# Fitting a helical minibinder to an HK97 gp10 family phage protein

This site poses a problem of mixed chemistry: a binder has to cover exposed methionine and aromatic side chains while accommodating the lysines, arginines and glutamates around them. The target was an HK97 gp10 family phage protein from Lachnospiraceae, and the starting binder was an 88-residue helical miniprotein. All structures and outcomes here were computed, with a predicted interface deciding each comparison in place of an experiment.

Target sequence: MAKFDVDMGGFDDLLENLDLLDRGEVEEKMLKAGEQILERSVKSHAAAHVKTGAMAASIKSTGVKKQGDGKYLVVRPTGKDKKGVRNMEKMAYLEFGTYKQAATPTLTPAVKESENAVLEAMQKAFDEETEGMKL

Starting binder: SEDEEEVLEGIYLVLLAILEEIRINTAVYDIGIRIYRKLLRVMEGESEAIDEVIEDLEEMERLAKDPELIREAIRNAKRIKRLLERMQ

Computed backbone of the complex, before any changes:
């Protein structure tokens, strides 16, 4: 999934011992640590499906956002092509297909390929941030 | 516009949740396709289609292997509805 939060990989158990303020800071650092890894994977997979990479080049992270008392980020296409078609629609057409076009999933493989590296980066960020809190 | 971008982001979040539930539960595939098509209608300006999306998400929630994933999608769809109403 190109949306990720700390529940991915079971990190919520590690965070239970922190108060809400400290949890928020650790969550943000963990998400930032995985952000570029995920973004690079999604761009790479999107570029493989098109002759020109305009949609792939439009792929960006939202940065860390809040939803309730949790945090997340989303890697997705931005903007429109020169015909006014949204790049997000083009990505959705690849993932789900249309009545004229069979599905050629892009986001699902990008997440699976990068998942271990993202989780490793998140774990490293958790370890570094919680060690600093002990000092 | 910032509201239009927030609507599109919310739609993308709903699509991602549907894809994940379909991956672990193929029984909801047809419901997922219905939701996808209705979200395309919302993107094209048919704001009222968002109510149909919410109804289909509630159906998917009842059949879901991961109901919490779909509840989050419902919350996102309701936020989209509020944004669409404000934009009118």
């Amino acid at each position: 999934m190109a949306k990720f939060d700390v529940d991915m990989g079971g990190f919520d158990d590690l965070l239970e011992n922190l108060d809400l303020l400290d949890r928020g800071e650790v969550e943000e650092k963990m998400l930032k640590a995985g952000e570029q890894i995920l973004e690079r994977s999604v761009k790479s997979h999107a570029a493989a499906h098109v002759k020109t990479g305009a949609m792939a080049a439009s792929i960006k992270s939202t940065g860390v956002k809040k939803q309730g008392d949790g945090k997340y980020l989303v890697v997705r296409p931005t903007g429109k092509d020169k015909k006014g078609v949204r790049n997000m629609e083009k990505m959705a057409y690849l993932e789900f297909g249309t009545y004229k076009q069979a599905a050629t999933p892009t986001l699902t493989p990008a997440v699976k390929e990068s998942e271990n590296a993202v989780l490793e980066a998140m774990q490293k960020a958790f370890d570094e941030e919680t060690e600093g809190m002990k000092l | 516009s910032e509201d239009e971008e927030e609507v599109l982001e919310g739609i993308y979040l709903v699509l991602l949740a549907i894809l994940e539930e379909i991956r672990i539960n193929t029984a909801v595939y047809d419901i997922g396709i219905r939701i996808y098509r209705k979200l395309l209608r919302v993107m094209e300006g048919e704001s009222e289609a968002i109510d149909e999306v919410i109804e289909d998400l509630e159906e998917m929630e009842r059949l879901a292997k991961d109901p919490e994933l779909i509840r989050e999608a419902i919350r996102n769809a309701k936020r989209i509805k509020r944004l669409l109403e404000r934009m009118q």

Each variant was made from, and compared with, the current lead, meaning the best design up to that point. All swaps were in the binder.

## Helix 2 and the middle of helix 1

Leu40Ile was predicted to be neutral. On binder helix 2, leucine had rested against target Tyr93, whereas isoleucine leaned on target Glu89. Moving the branch point of the side chain apparently traded one contact for another of similar worth. The starting design remained the current lead.

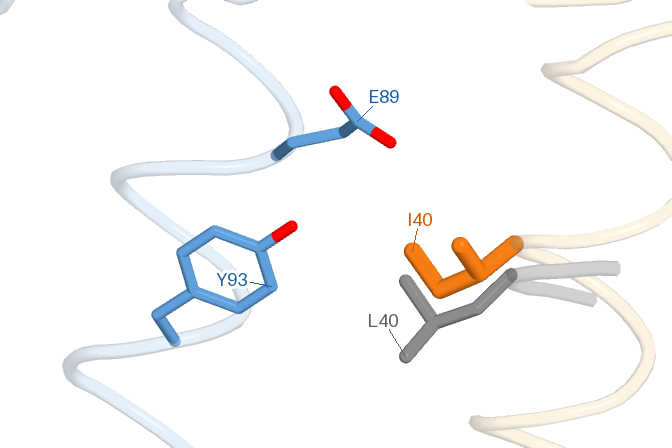
Leu40Ile beside target Glu89 and Tyr93, with the old side chain in gray, the new one in orange and target residues in blue. The close-ups each come from a single predicted structure, whose polar contacts are dashed; the text counts only contacts that most of the models share.

A variant pairing Leu13Glu with Ala27Arg ranked worse and was dropped. Leu13, on helix 1, had covered target Lys3, Tyr72 and Val74, while Ala27 sat in a binder loop with no lasting target contact. The variant could not be placed reliably. A charge on that largely nonpolar patch was a plausible cost, although the two swaps were not separated.

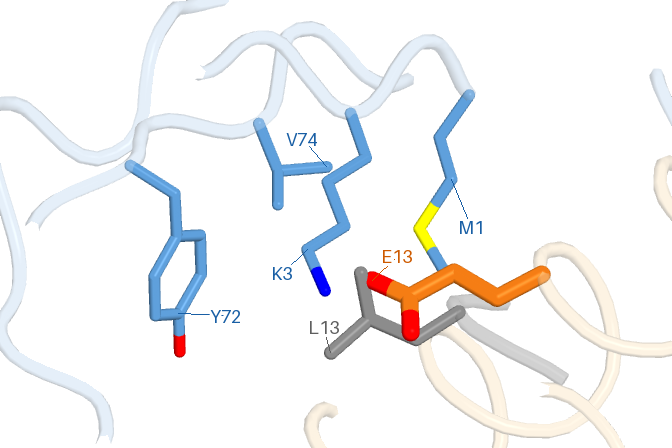
Leu13Glu with target Met1, Lys3, Tyr72 and Val74.

Tyr12Ala gave a predicted gain and became the current lead. The helix 1 tyrosine had touched target Val74, Arg76, Pro77 and Leu107 and hydrogen-bonded to the backbone of Val75. Alanine met target Met1 and Met88 instead, and Met1 exchanged its contact with binder Glu20 for one with Leu15. Despite its many contacts, the ring may have kept the helix from settling against these methionines.

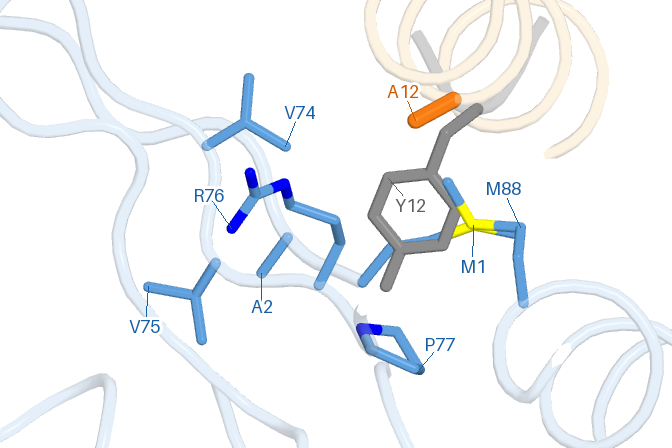
Tyr12Ala among target Met1, Val74, Arg76, Pro77 and Met88.

## Around target Phe96 and Met88

Computed binding went down sharply when Glu9Arg and Leu19Met were combined, so neither was kept. On helix 1, Glu9 had formed salt bridges with target Lys65 and Arg76, and Leu19 had lain against target Glu95 and Phe96. No dependable arrangement emerged for the variant. Repulsion between the new arginine and the basic residues seemed likely, but the methionine could also have contributed.

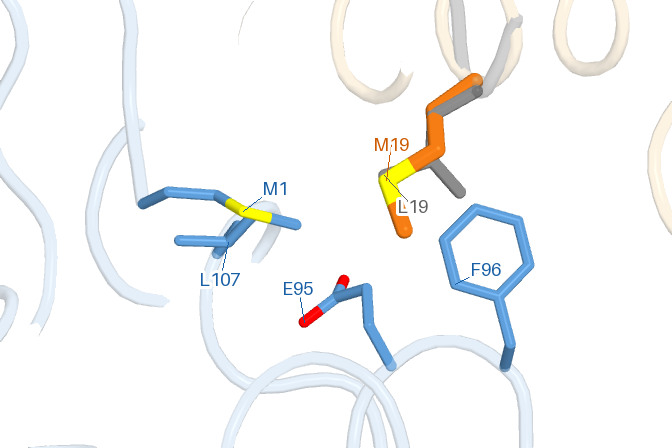
Leu19Met, overlaid on the earlier design's pose, near target Met1, Glu95, Phe96 and Leu107.

Ile33Met was strongly disfavored by the calculation and was set aside. The helix 2 isoleucine had only grazed target Phe96, and the variant's placement was uncertain. The contacts did not explain so large a loss.

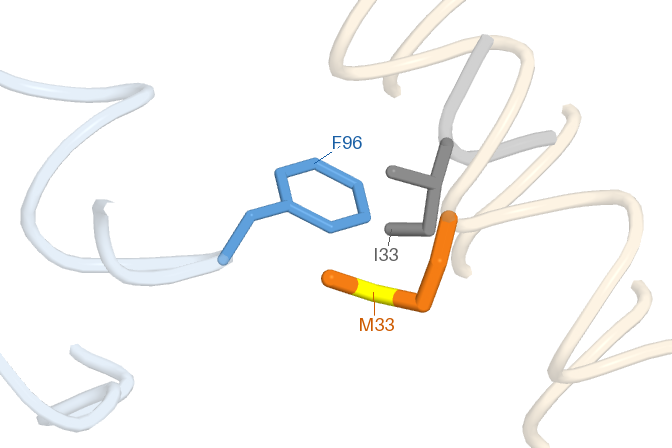
Ile33Met next to target Phe96.

With Leu8Met, computed binding went up by a large margin, and this variant took over as the current lead. Both side chains reached from helix 1 to target Arg86 and Met88. Elsewhere, binder Leu40 and Glu44 gained packing against target Glu89, while binder Asn76 lost a hydrogen bond to target Gln67. The flexible, unbranched methionine may have fitted the same surface more comfortably, letting helix 2 draw closer.

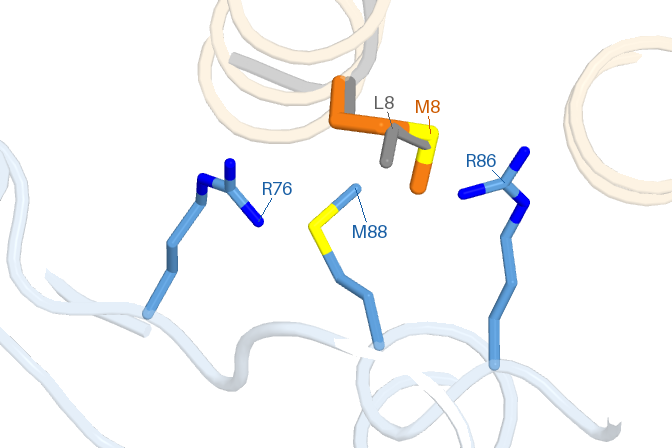
Leu8Met with target Arg76, Arg86 and Met88.

## The nonpolar face of helix 1

Leu13Phe brought a large predicted loss and was discarded. Leucine had spanned target Lys3 and Val74, but phenylalanine kept only Lys3. Binder Leu40 also left target Glu89, and the salt bridge from binder Glu72 to target Lys3 disappeared. These distant changes suggested that the rigid ring fitted poorly and shifted the binder.

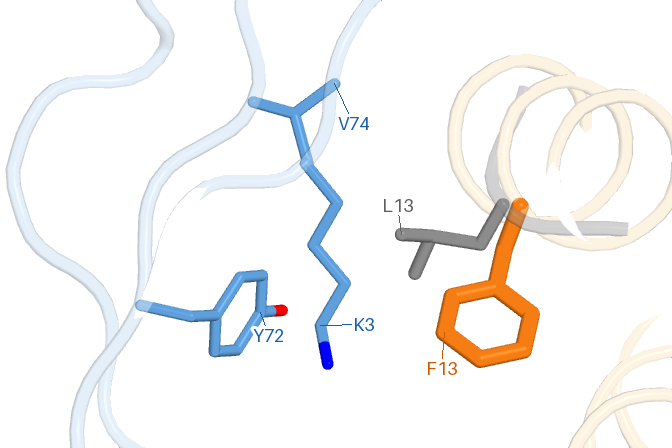
Leu13Phe beside target Lys3, Tyr72 and Val74.

Leu13His ranked far worse, leaving Leu13 in place. The modelled complex was too uncertain to show what replaced the leucine's contacts with target Lys3 and Val74. Taken with the phenylalanine and glutamate variants, the result pointed to a preference for a medium-sized aliphatic side chain on these target strands.

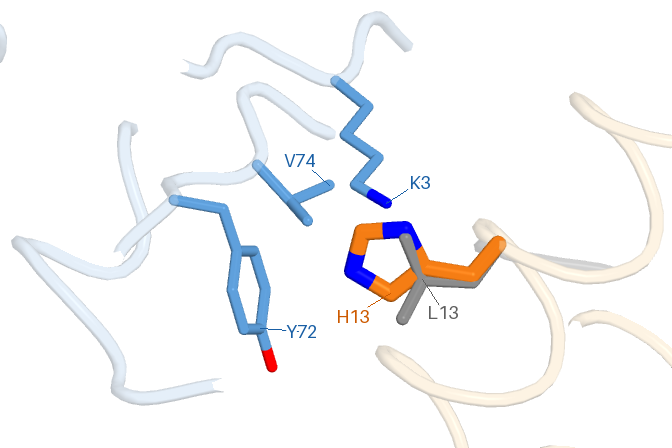
Leu13His, superimposed on the earlier design's pose, with target Lys3, Tyr72 and Val74.

Ala12Ser left computed binding essentially unchanged. Serine touched target Met88 just as alanine had, and its hydroxyl gained no hydrogen bond to the target. Small size therefore seemed to matter more here than polarity. The current lead kept alanine.

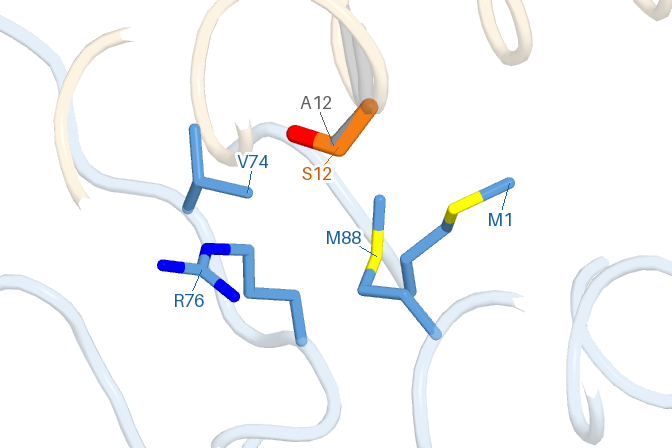
Ala12Ser among target Met1, Val74, Arg76 and Met88.

Together, Leu15Phe and Ile33Ser were predicted to be deleterious and were not adopted. Phenylalanine retained the leucine's contacts with target Met1 and Phe96 and added Ala92 and Glu95. On helix 2, serine gave up the isoleucine's faint contact with target Phe96. Either crowding by the ring or the loss of nonpolar bulk at position 33 could have outweighed the added packing.

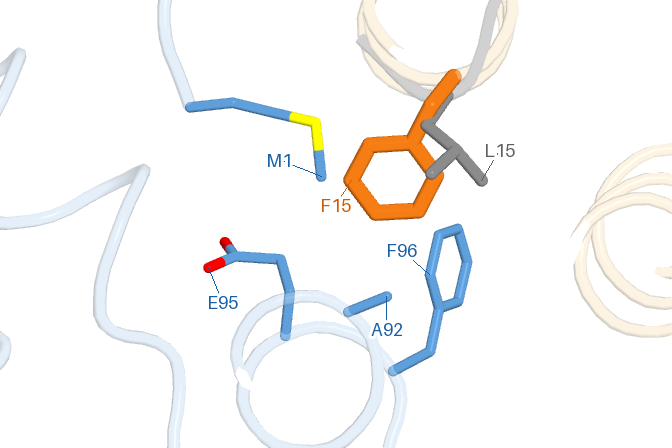
Leu15Phe with target Met1, Ala92, Glu95 and Phe96.

## The charged rim

The calculation strongly disfavored Glu5Tyr combined with Glu72Tyr, and the current lead stood. Glu5 on helix 1 had paired with target Arg76, while Glu72 on helix 4 had made a salt bridge to target Lys3 and a hydrogen bond to Gln67. The variant had no trustworthy docked position. Neutral rings probably could not replace those charge pairs, though each swap's share was unknown.

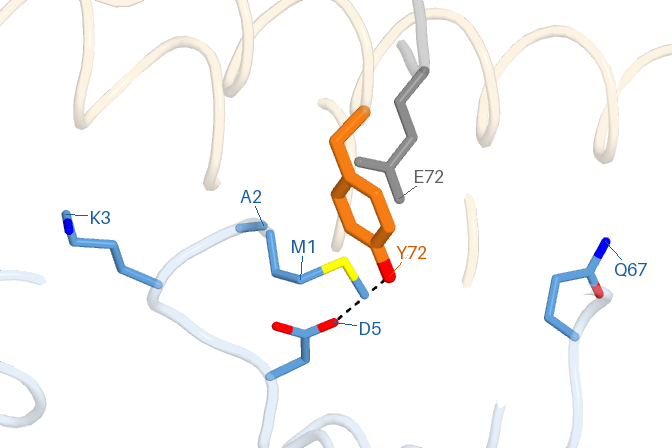
Glu72Tyr near target Lys3, Asp5 and Gln67.

Glu5Gln alone caused a large predicted loss and was also rejected. The salt bridge to target Arg76 vanished, glutamine found no stable partner, and binder Ile11 lost touch with target Met88. Because glutamine has nearly the shape of glutamate, this implicated the negative charge itself.

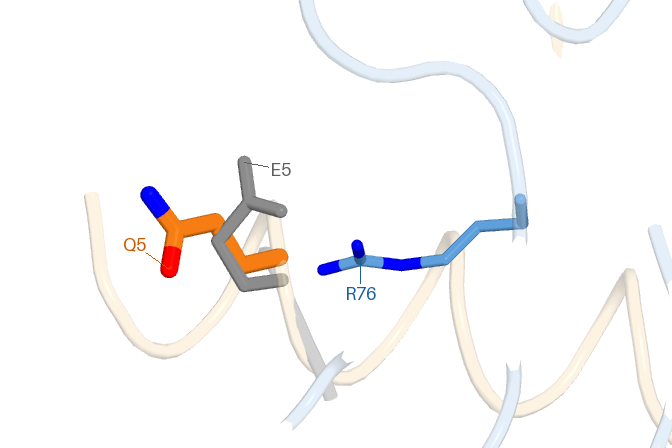
Glu5Gln beside target Arg76.

## The target's N-terminus and the Phe96 patch

The variant carrying Leu16Met and Ile33Met ranked better, and both swaps entered the current lead. On helix 1, Met16 kept the leucine's contacts with target Met1, Ala2 and Lys3. Met33 now sat against target Phe96, which isoleucine had only brushed. Binder Ala12 regained target Met1, and binder Glu72 lost its hydrogen bond to target Gln67. Fuller coverage of Phe96 may have helped, but Ile33Met alone had ranked far worse, so its effect seemed to depend on context, which now included binder Met8 and Met16.

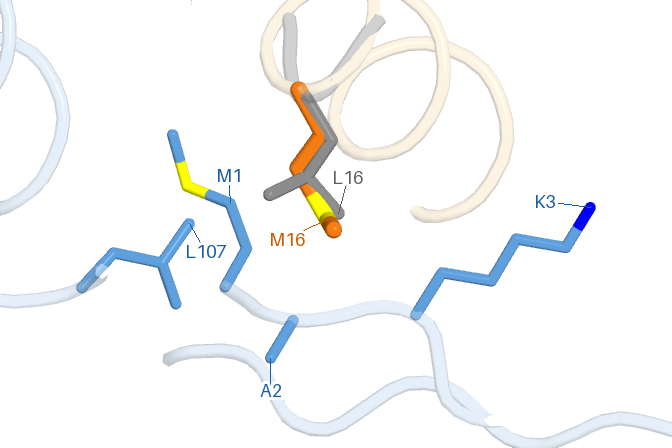
Leu16Met with target Met1, Ala2, Lys3 and Leu107.

Glu9Arg with Tyr36Arg was predicted to be strongly deleterious and went no further. In the current lead, Glu9 had a salt bridge to target Lys65, a hydrogen bond to Tyr72 and packing against Val74. Tyr36, on helix 2, lay against target Ala92 and Phe96 and hydrogen-bonded to the Gly97 backbone. The variant's binding mode was unresolved. Both variants containing Glu9Arg had now fared badly, consistent with charge repulsion, although neither isolated it.

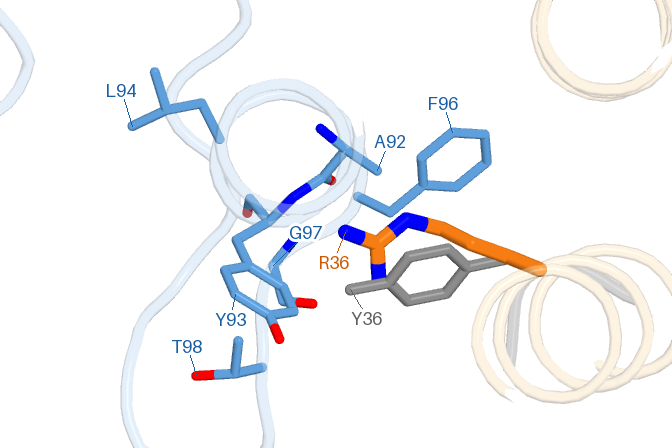
Tyr36Arg, laid over the earlier design's pose, near target Ala92, Tyr93, Phe96 and Gly97.

For Tyr36Leu plus Met43Phe, computed binding fell steeply, and both original helix 2 residues stayed. Met43 had nestled against target Met88 and Glu89, with its backbone hydrogen-bonded to target Arg86. The new contacts could not be assigned with confidence. Leucine lacked the hydroxyl to bond with target Gly97, and phenylalanine may have been too rigid for the methionine's space, so either swap could have been responsible.

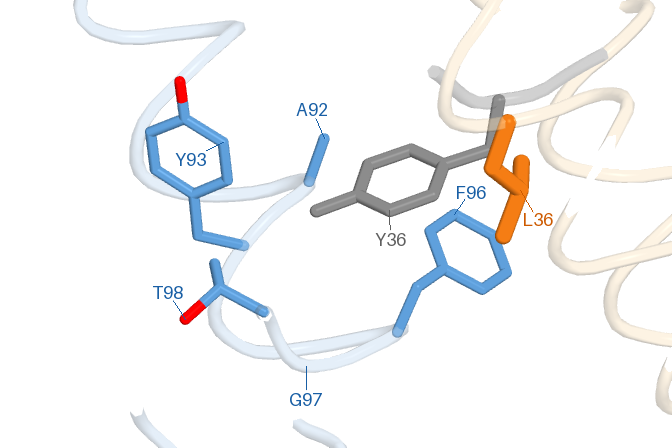
Tyr36Leu with target Ala92, Tyr93, Phe96 and Gly97.

Glu9Asp and Met16Trp together were favored by the calculation and were carried forward. The shorter Asp9 gave up the glutamate's packing and its hydrogen bond to target Tyr72, but formed salt bridges with both Lys65 and Arg76. Trp16 kept target Ala2 and Lys3, released Met1 and reached Leu107 and Val111. Binder Ala12 also gained target Arg76, and binder Leu13 gained target Tyr72. The benefit may have come from better charge pairing, from the indole covering more nonpolar surface, or from both.

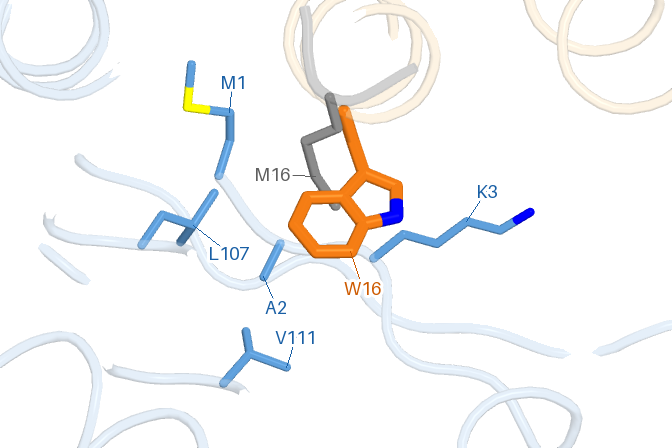
Met16Trp among target Met1, Ala2, Lys3, Leu107 and Val111.

## The whole interface

The best design carried Leu8Met, Glu9Asp, Tyr12Ala, Leu16Trp and Ile33Met relative to the start. It ranked far better than the starting binder, and its interface was predicted with confidence.

Final binder: SEDEEEVMDGIALVLWAILEEIRINTAVYDIGMRIYRKLLRVMEGESEAIDEVIEDLEEMERLAKDPELIREAIRNAKRIKRLLERMQ

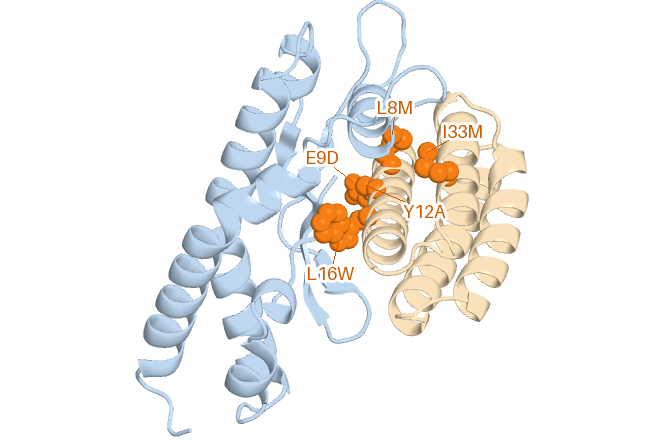
The final complex, with the target in pale blue, the binder in pale orange and side chains that differ from the start as orange spheres.

The predictions favored acidic binder residues facing the target's basic rim: Glu4 at Arg86, Glu5 at Arg76, Glu6 at Lys65, Asp9 at Lys65 and Arg76, and Glu72 at Lys3. The evidence for charge was cleanest at position 5.

Within that rim, they favored side chains matched to the available space. On helix 1 this meant flexible methionine at 8, a small residue at 12 and leucine at 13, with tryptophan at 16 favored alongside Asp9. Binder Leu15, Ile18, Leu19, Met33 and Tyr36 surrounded target Phe96, although Met33 was accepted only in combination. Position 40 took leucine or isoleucine, and binder Met43 covered target Met88 and Glu89.

The calculations argued against neutralizing Glu5, keeping tyrosine at 12 or placing a ring at 13. With less certainty, because the swaps came in pairs, they also disfavored a positive charge at 9, a negative charge at 13 and replacement of Tyr36.